# Side-chain changes in a minibinder for segregation and condensation protein B

The starting design was a 63-residue minibinder whose helix lay across segregation and condensation protein B from Pediococcus pentosaceus, with its first strand beside a target loop. All structures and binding changes described here were predicted by computation, and none was observed experimentally.

Target: MNNEQKVEALLFVAGAEGISVEELSNFTGYAKPAILTMLDNLEKNYEVNSKTALKLIQTGGTYKLVTKPELASILEKYFDRNSRSGLSPAALEILSIVAYRQPITRIEIDQIRGVQSGTTLQNLVLRNLVKVVGRLEEPGRPKTYGTTDEFLDYFGLEDIKDLPKLEKVGEDSELDDSDLFLQEFESKMNLNNKEK

Starting binder: MLKFFYLLFYYFALLVASKDDPNAKYKATFRKGGKKYRAIVYKDKDGWKIKVYDENGKLVFEQ

Modelled complex:
């Protein structure tokens, strides 16, 4: 077993949290310059090796083994297969409301949906996609709901703030690349729709 | 997973659109998997639609 294999084993065991050069040096006894050289070699070897599924990345002072981006489709199948069933349209409606309007009460969810949400909301709590995050200071102290870390994992988000921000077209005072893109899209859409 | 992500955005846009202005168009930009995407939600004669494009302008999802 060579010195790079010891470093690779520690990267594997460290998992998603990753491991720092300092930690690698402490565990292996190798000096930091040697650790950096071994990491550089490992990174290059993963990059050029078409037979491996793994890639070495550096994030925030730690090193991590991750899967190559080309494998996203098969990994999506695996995670979908491990879910016993997809989410119903009602569940997706409630999740979208909670994700964008949290903290929110069940009554507020019902008002937005126009129908009762209690059973479906309770099922989302049981699936750990939604959680109670507080209570209002009103009579009855109604629960408020929010999203969980499992919700973030399920949708592939790092942070709830990464949700797409819904913007109304044509009422913003600022033009950007999206506005120019939408103007071109609307031109194409009008031509296609008229011929149907 | 990626498909469910777009449906989440689609359902929220539909709920907002049904309450405010059913003739408005809605847009978003977002990141997923380190890639940038653009979405548009709009209504035509067949109902509410969503289209999602990658950073190269390629259509990657519609409903």
């Amino acid at each position: 077993m060579n010195n790079e294999q010891k470093v690779e084993a520690l990267l594997f065991v460290a998992g998603a949290e990753g491991i720092s050069v300092e930690e690698l040096s402490n565990f292996t006894g190798y000096a930091k310059p040697a650790i950096l050289t071994m990491l550089d070699n490992l990174e290059k070897n993963y990059e050029v090796n078409s037979k491996t599924a793994l890639k070495l990345i550096q994030t925030g002072g730690t090193y991590k083994l991750v899967t190559k981006p080309e494998l996203a489709s098969i990994l999506e199948k695996y995670f979908d297969r491990n879910s016993r069933s997809g989410l119903s349209p009602a569940a997706l409606e409630i999740l979208s409301i909670v994700a964008y309007r949290q903290p929110i009460t069940r009554i507020e969810i019902d008002q937005i949906r126009g129908v009762q949400s209690g059973t479906t909301l309770q099922n989302l709590v049981l699936r750990n996609l939604v959680k109670v995050v507080g209570r209002l200071e009103e009579p009855g102290r109604p629960k408020t709901y929010g999203t969980t870390d499992e919700f973030l994992d399920y949708f592939g988000l790092e942070d709830i703030k990464d949700l797409p921000k819904l913007e109304k077209v044509g009422e913003d005072s600022e033009l950007d690349d999206s506005d120019l893109f939408l103007q071109e899209f609307e031109s194409k859409m009008n031509l296609n729709n008229k011929e149907k | 997973m990626l498909k469910f992500f777009y449906l989440l955005f689609y359902y929220f846009a539909l709920l907002v659109a049904s309450k405010d202005d059913p003739n408005a168009k809605y847009k978003a930009t977002f990141r997923k998997g380190g890639k940038k995407y653009r979405a548009i939600v709009y209504k035509d004669k067949d109902g509410w639609k969503i289209k999602v494009y990658d950073e190269n302008g390629k259509l990657v999802f519609e409903q």

Binder F4, F5 and L8 gathered around target F155, while binder F12 reached target S96, Y100, R101 and L166. Binder K25 and K27 formed backbone hydrogen bonds with target V169 and E167, respectively. Throughout, residues numbered above 63 belong to the target and the others to the binder.

Each round modified the reference, the best design so far, and changes were carried forward only where stated.

## Round 1: F5L+F12Q

F5L+F12Q left predicted binding about the same. The smaller L5 retained target L157 and P164 but lost F155, and Q12 kept only Y100. These losses carried no evident net cost, though opposing effects could have cancelled.

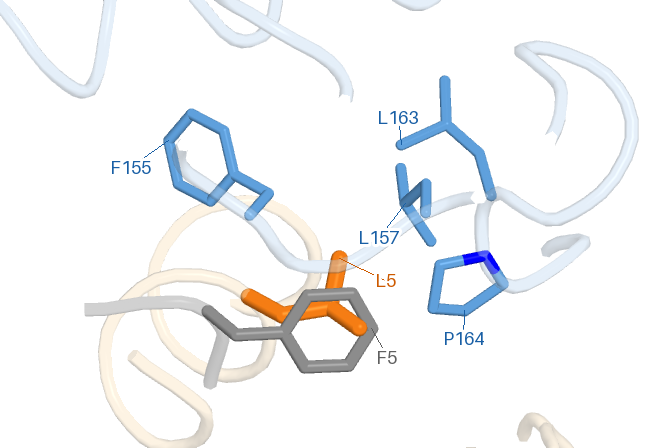
F5L near target F155, L157, L163 and P164, with the old side chain gray, the new one orange and target residues blue. The close-ups each come from a single predicted structure, whose polar contacts are dashed; the text goes by what most predictions agree on, which may be fewer bonds.

## Round 2: M1T

The predicted effect of M1T was neutral. Methionine had rested against target Y154, which the shorter threonine only grazed, suggesting that this terminal contact contributed little.

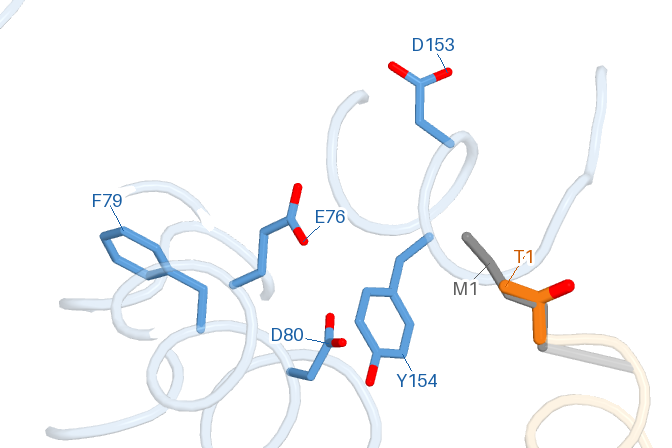
M1T with target E76, F79, D80, D153 and Y154.

## Round 3: F4A+K19P

F4A+K19P was expected to leave affinity essentially unchanged. In the helix, alanine kept target F155 but lost Y154, while proline gave up the lysine's contact with I112. Neither long side chain appeared essential.

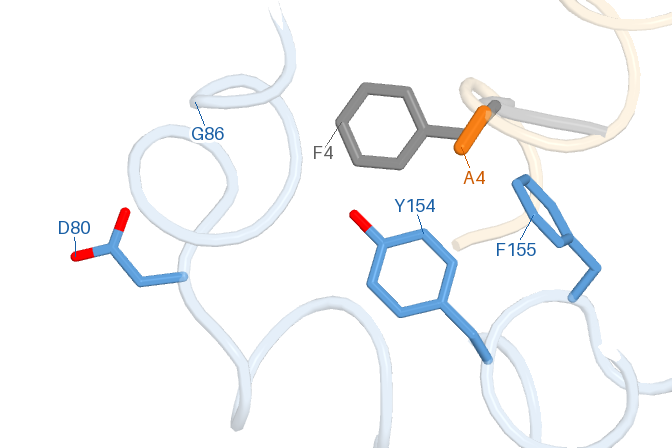
F4A with target D80, G86, Y154 and F155.

## Round 4: F5L+L14V+E62K

With F5L+L14V+E62K, the design was predicted to bind far better and became the reference. L5 again held target L157 and P164 without F155. Neither helix position 14 nor position 62 in the fourth strand engaged the target consistently, before or after. Binder D20 gained a salt bridge to target K168, but the contacts did not readily explain so large a gain, and no single change could be credited.

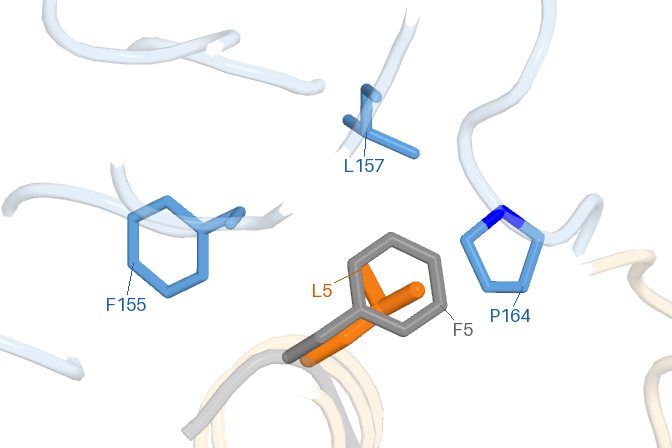
F5L beside target F155, L157 and P164.

## Round 5: F4I+L5F+F9Y

The modelled interface deteriorated with F4I+L5F+F9Y. The binder sat differently, with position 4 moving from target Y154 and F155 to the former partners of L5, L157 and P164. F5 disengaged, and Y9 lost P164 and L166. The added bulk or hydroxyl may have suited this nonpolar patch poorly.

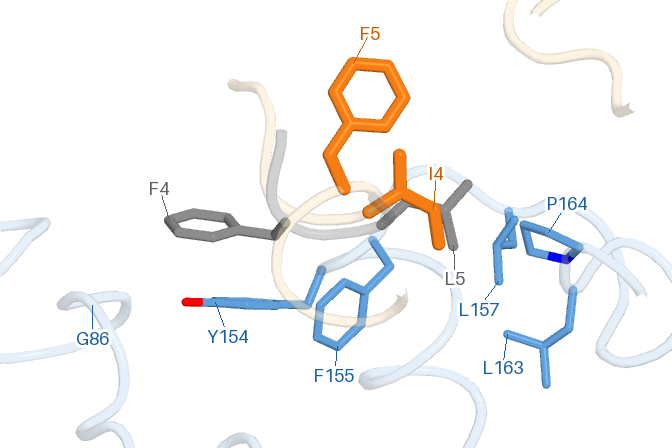
F4I+L5F with target Y154, F155, L157 and P164.

## Round 6: F12I

F12I was expected to reduce affinity. In mid-helix, isoleucine still met target S96 and Y100 but no longer R101. A short, branched side chain probably could not replace a flat ring lying against arginine.

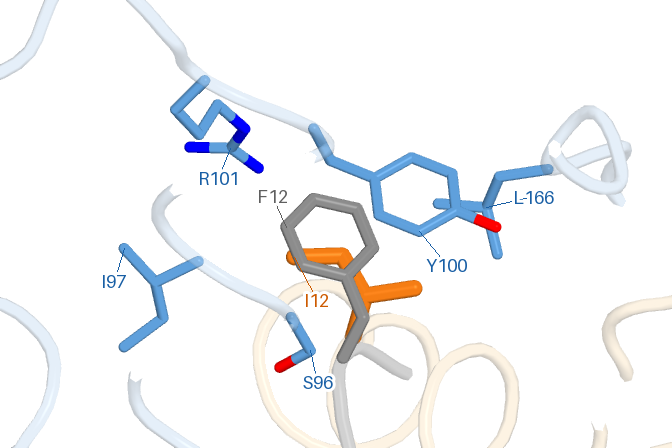
F12I with target S96, Y100 and R101.

## Round 7: L7I+L8S+F12L

The predicted effect of L7I+L8S+F12L was strongly negative. L8 had nestled among target L95, S96, F151 and F155, whereas serine offered only hydrogen bonds to S96. The binder moved, I7 nearly lost L92, and L12 kept just Y100. Emptying a largely hydrophobic pocket was a plausible cause, although L8S was never tested alone.

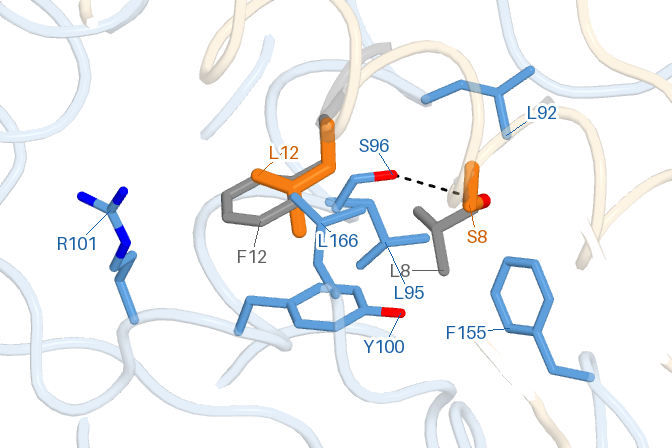
L8S+F12L with target L95, S96, Y100, R101 and F155.

## Round 8: L15T+Y26L

L15T+Y26L made little difference to predicted binding. Threonine gave up the helix contacts of L15 with target E93 and I97, and L26 in the first strand kept L166 but lost K168. The binder adopted another orientation, which may have masked the cost.

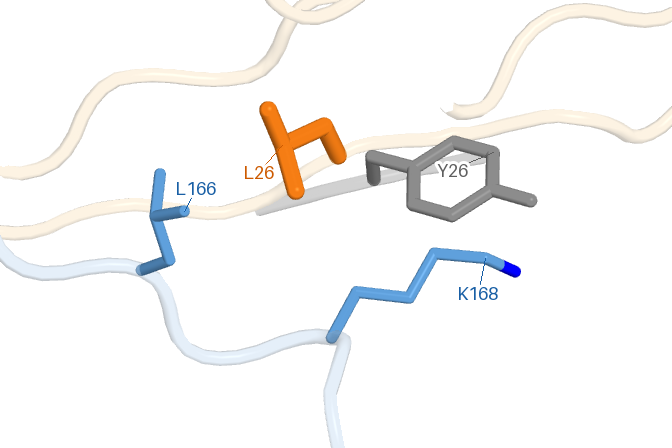
Y26L near target L166 and K168, with the old binder overlaid on the new pose.

## Round 9: F12E+K25D

The F12E+K25D variant was predicted to bind worse. Glutamate formed a salt bridge with target R101 and kept Y100, but lost S96 as the binder shifted. In the loop, D25 preserved the backbone hydrogen bond to V169. Charge pairing apparently did not make up for the ring, though K25D may have contributed.

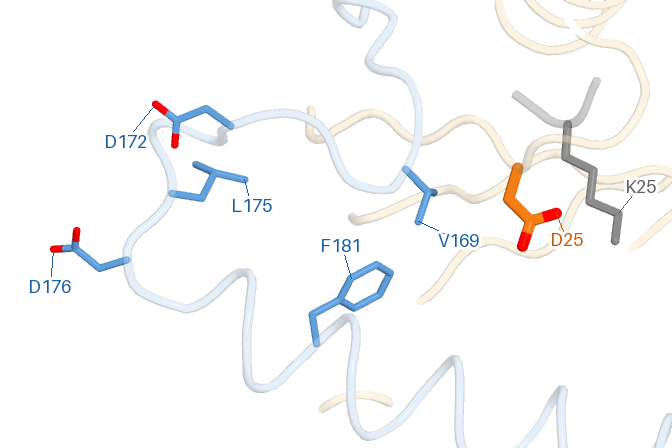
K25D with target V169, D172, L175, D176 and F181.

## Round 10: L5F+K27E+K43N

L5F+K27E+K43N had a negative predicted effect. Position 27 left target E167 and V169 for F181 and F185, and the displaced binder lost both backbone hydrogen bonds to that loop. Repulsion between E27 and the acidic target segment was one possible reason. F5 added a contact with L163, while position 43 stayed off the interface.

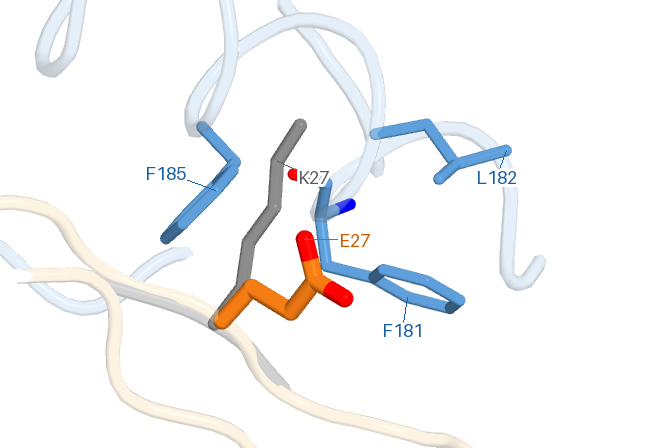
K27E near target F181, L182 and F185, with the old binder overlaid on the new pose.

## Round 11: L2K+L5F+D20S

After L2K+L5F+D20S, the modelled interface deteriorated. Serine removed the salt bridge from the helix end to target K168, a plausible cost. F5 met L157 and P164 as leucine had, and position 2 remained without a lasting partner. Elsewhere, binder F12 lost target R101.

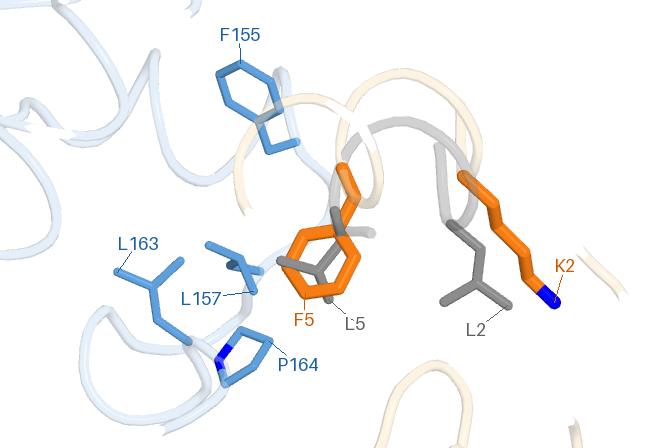
L2K+L5F with target F155, L157, L163 and P164.

## Round 12: F4P+F12Y

F4P+F12Y was expected to enhance affinity, and both changes entered the reference. Tyrosine retained target S96, Y100 and R101, added I97 and L166, and hydrogen-bonded to R101. Proline, often tolerated in a helix's first turn, preserved the contacts with Y154 and F155. A ring with a polar tip seemed the likelier source of the gain, but the changes were not separated.

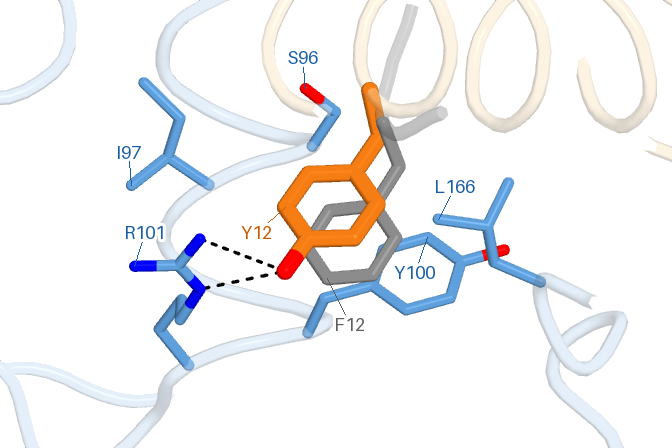
F12Y with target S96, I97, Y100, R101 and L166.

## Round 13: G57K

Predicted binding held about level with G57K. This loop position had skimmed target F181, and lysine added only a glancing contact with L180. Contacts were both gained and lost elsewhere, with no evident net benefit.

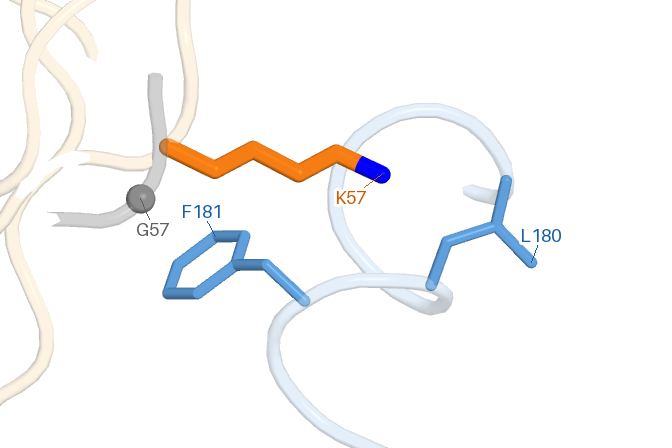
G57K beside target L180 and F181.

## Round 14: Y26L

With Y26L alone, the design was predicted to bind worse. Leucine still touched target L166 and K168, but binder D21 lost its salt bridge to K168, and Y12 lost I97 and L166. The broader tyrosine may have supported the target loop in this orientation, a role that could have mattered less in the rearranged complex of round 8.

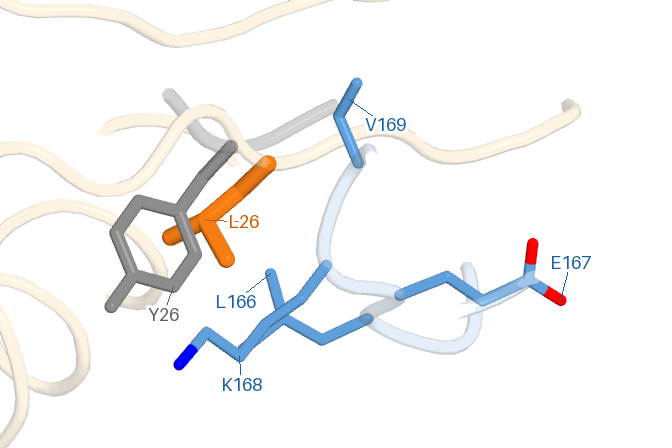
Y26L with target L166, E167, K168 and V169.

## Round 15: M1S+L15T+Y26L

M1S+L15T+Y26L was expected to reduce affinity. T15 only brushed target E93 and I97, where leucine had fitted closely, and S1 lost faint terminal contacts. L26 kept L166 and K168. Because Y26L was unfavorable alone, the other changes could not be assigned a cost.

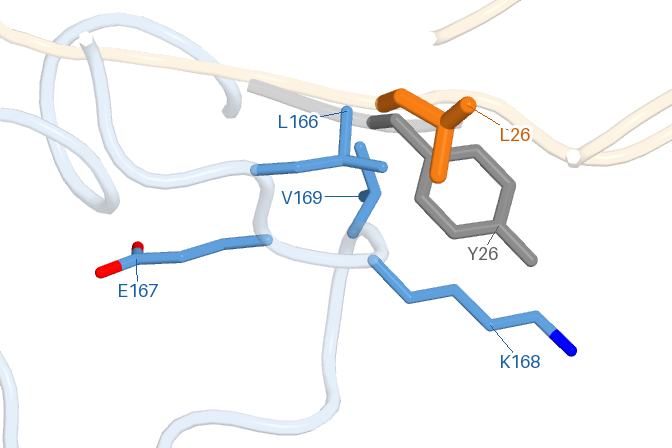
Y26L alongside target L166 through V169.

## Round 16: M1S

The modelled interface improved slightly with M1S, which was kept. Methionine had only grazed target E76 and D80, and serine had no persistent partner. Binder L15 gained target I112 while Y12 lost L166, leaving the small benefit without a clear explanation.

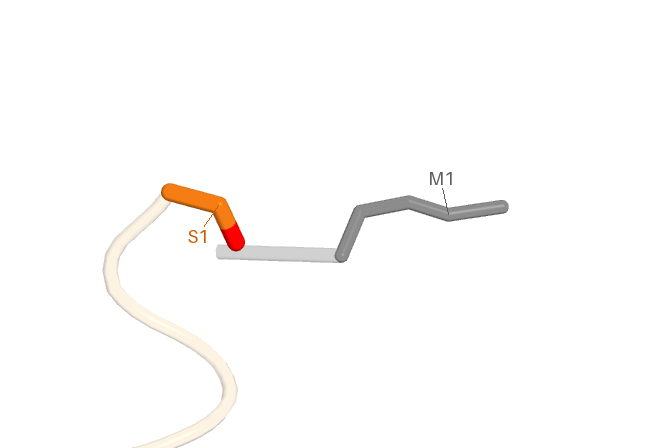
M1S with the old binder overlaid on the new pose and no target residue near enough to draw.

## The resulting design and what the target favored

The best design overall carried M1S+F4P+F5L+F12Y+L14V+E62K. It was predicted to bind far better than the start, with moderate confidence in the modelled interface.

Final binder: SLKPLYLLFYYYAVLVASKDDPNAKYKATFRKGGKKYRAIVYKDKDGWKIKVYDENGKLVFKQ

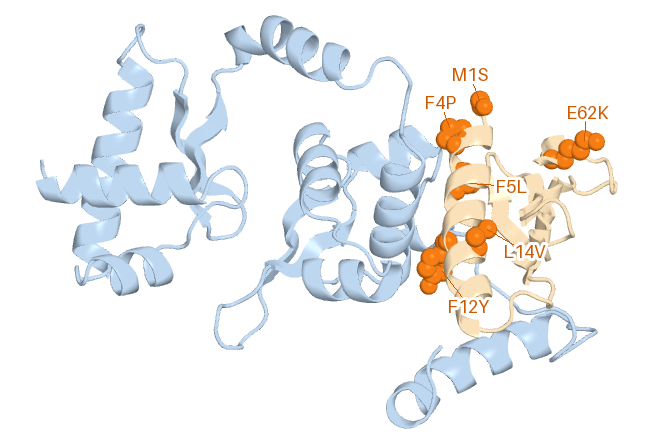
The final complex, with the target pale blue, the binder pale orange and side chains that differ from the start as orange spheres.

The predictions favored a largely hydrophobic helix face, with L8 against target L95, F151 and F155, leucine at position 5 against L157 and P164, and F9 against P164 and L166. Y11 and L15 extended this face around target E93. Position 12 did best with an aromatic ring beside Y100 and R101, and tyrosine there also supplied a hydrogen bond. Positions 1 and 4 tolerated smaller residues.

Along the target loop, the models favored acidic D20 and D21 beside K168, aromatic Y26 over L166 and K168, and backbone pairing through K25 and K27. They argued against isoleucine at position 12 and, in the retained orientation, leucine at 26. Less certainly, because the evidence came from combined changes, they disfavored a small polar residue at 8, glutamate at 12 or 27, loss of the charge at 20, and a return to phenylalanine at 5.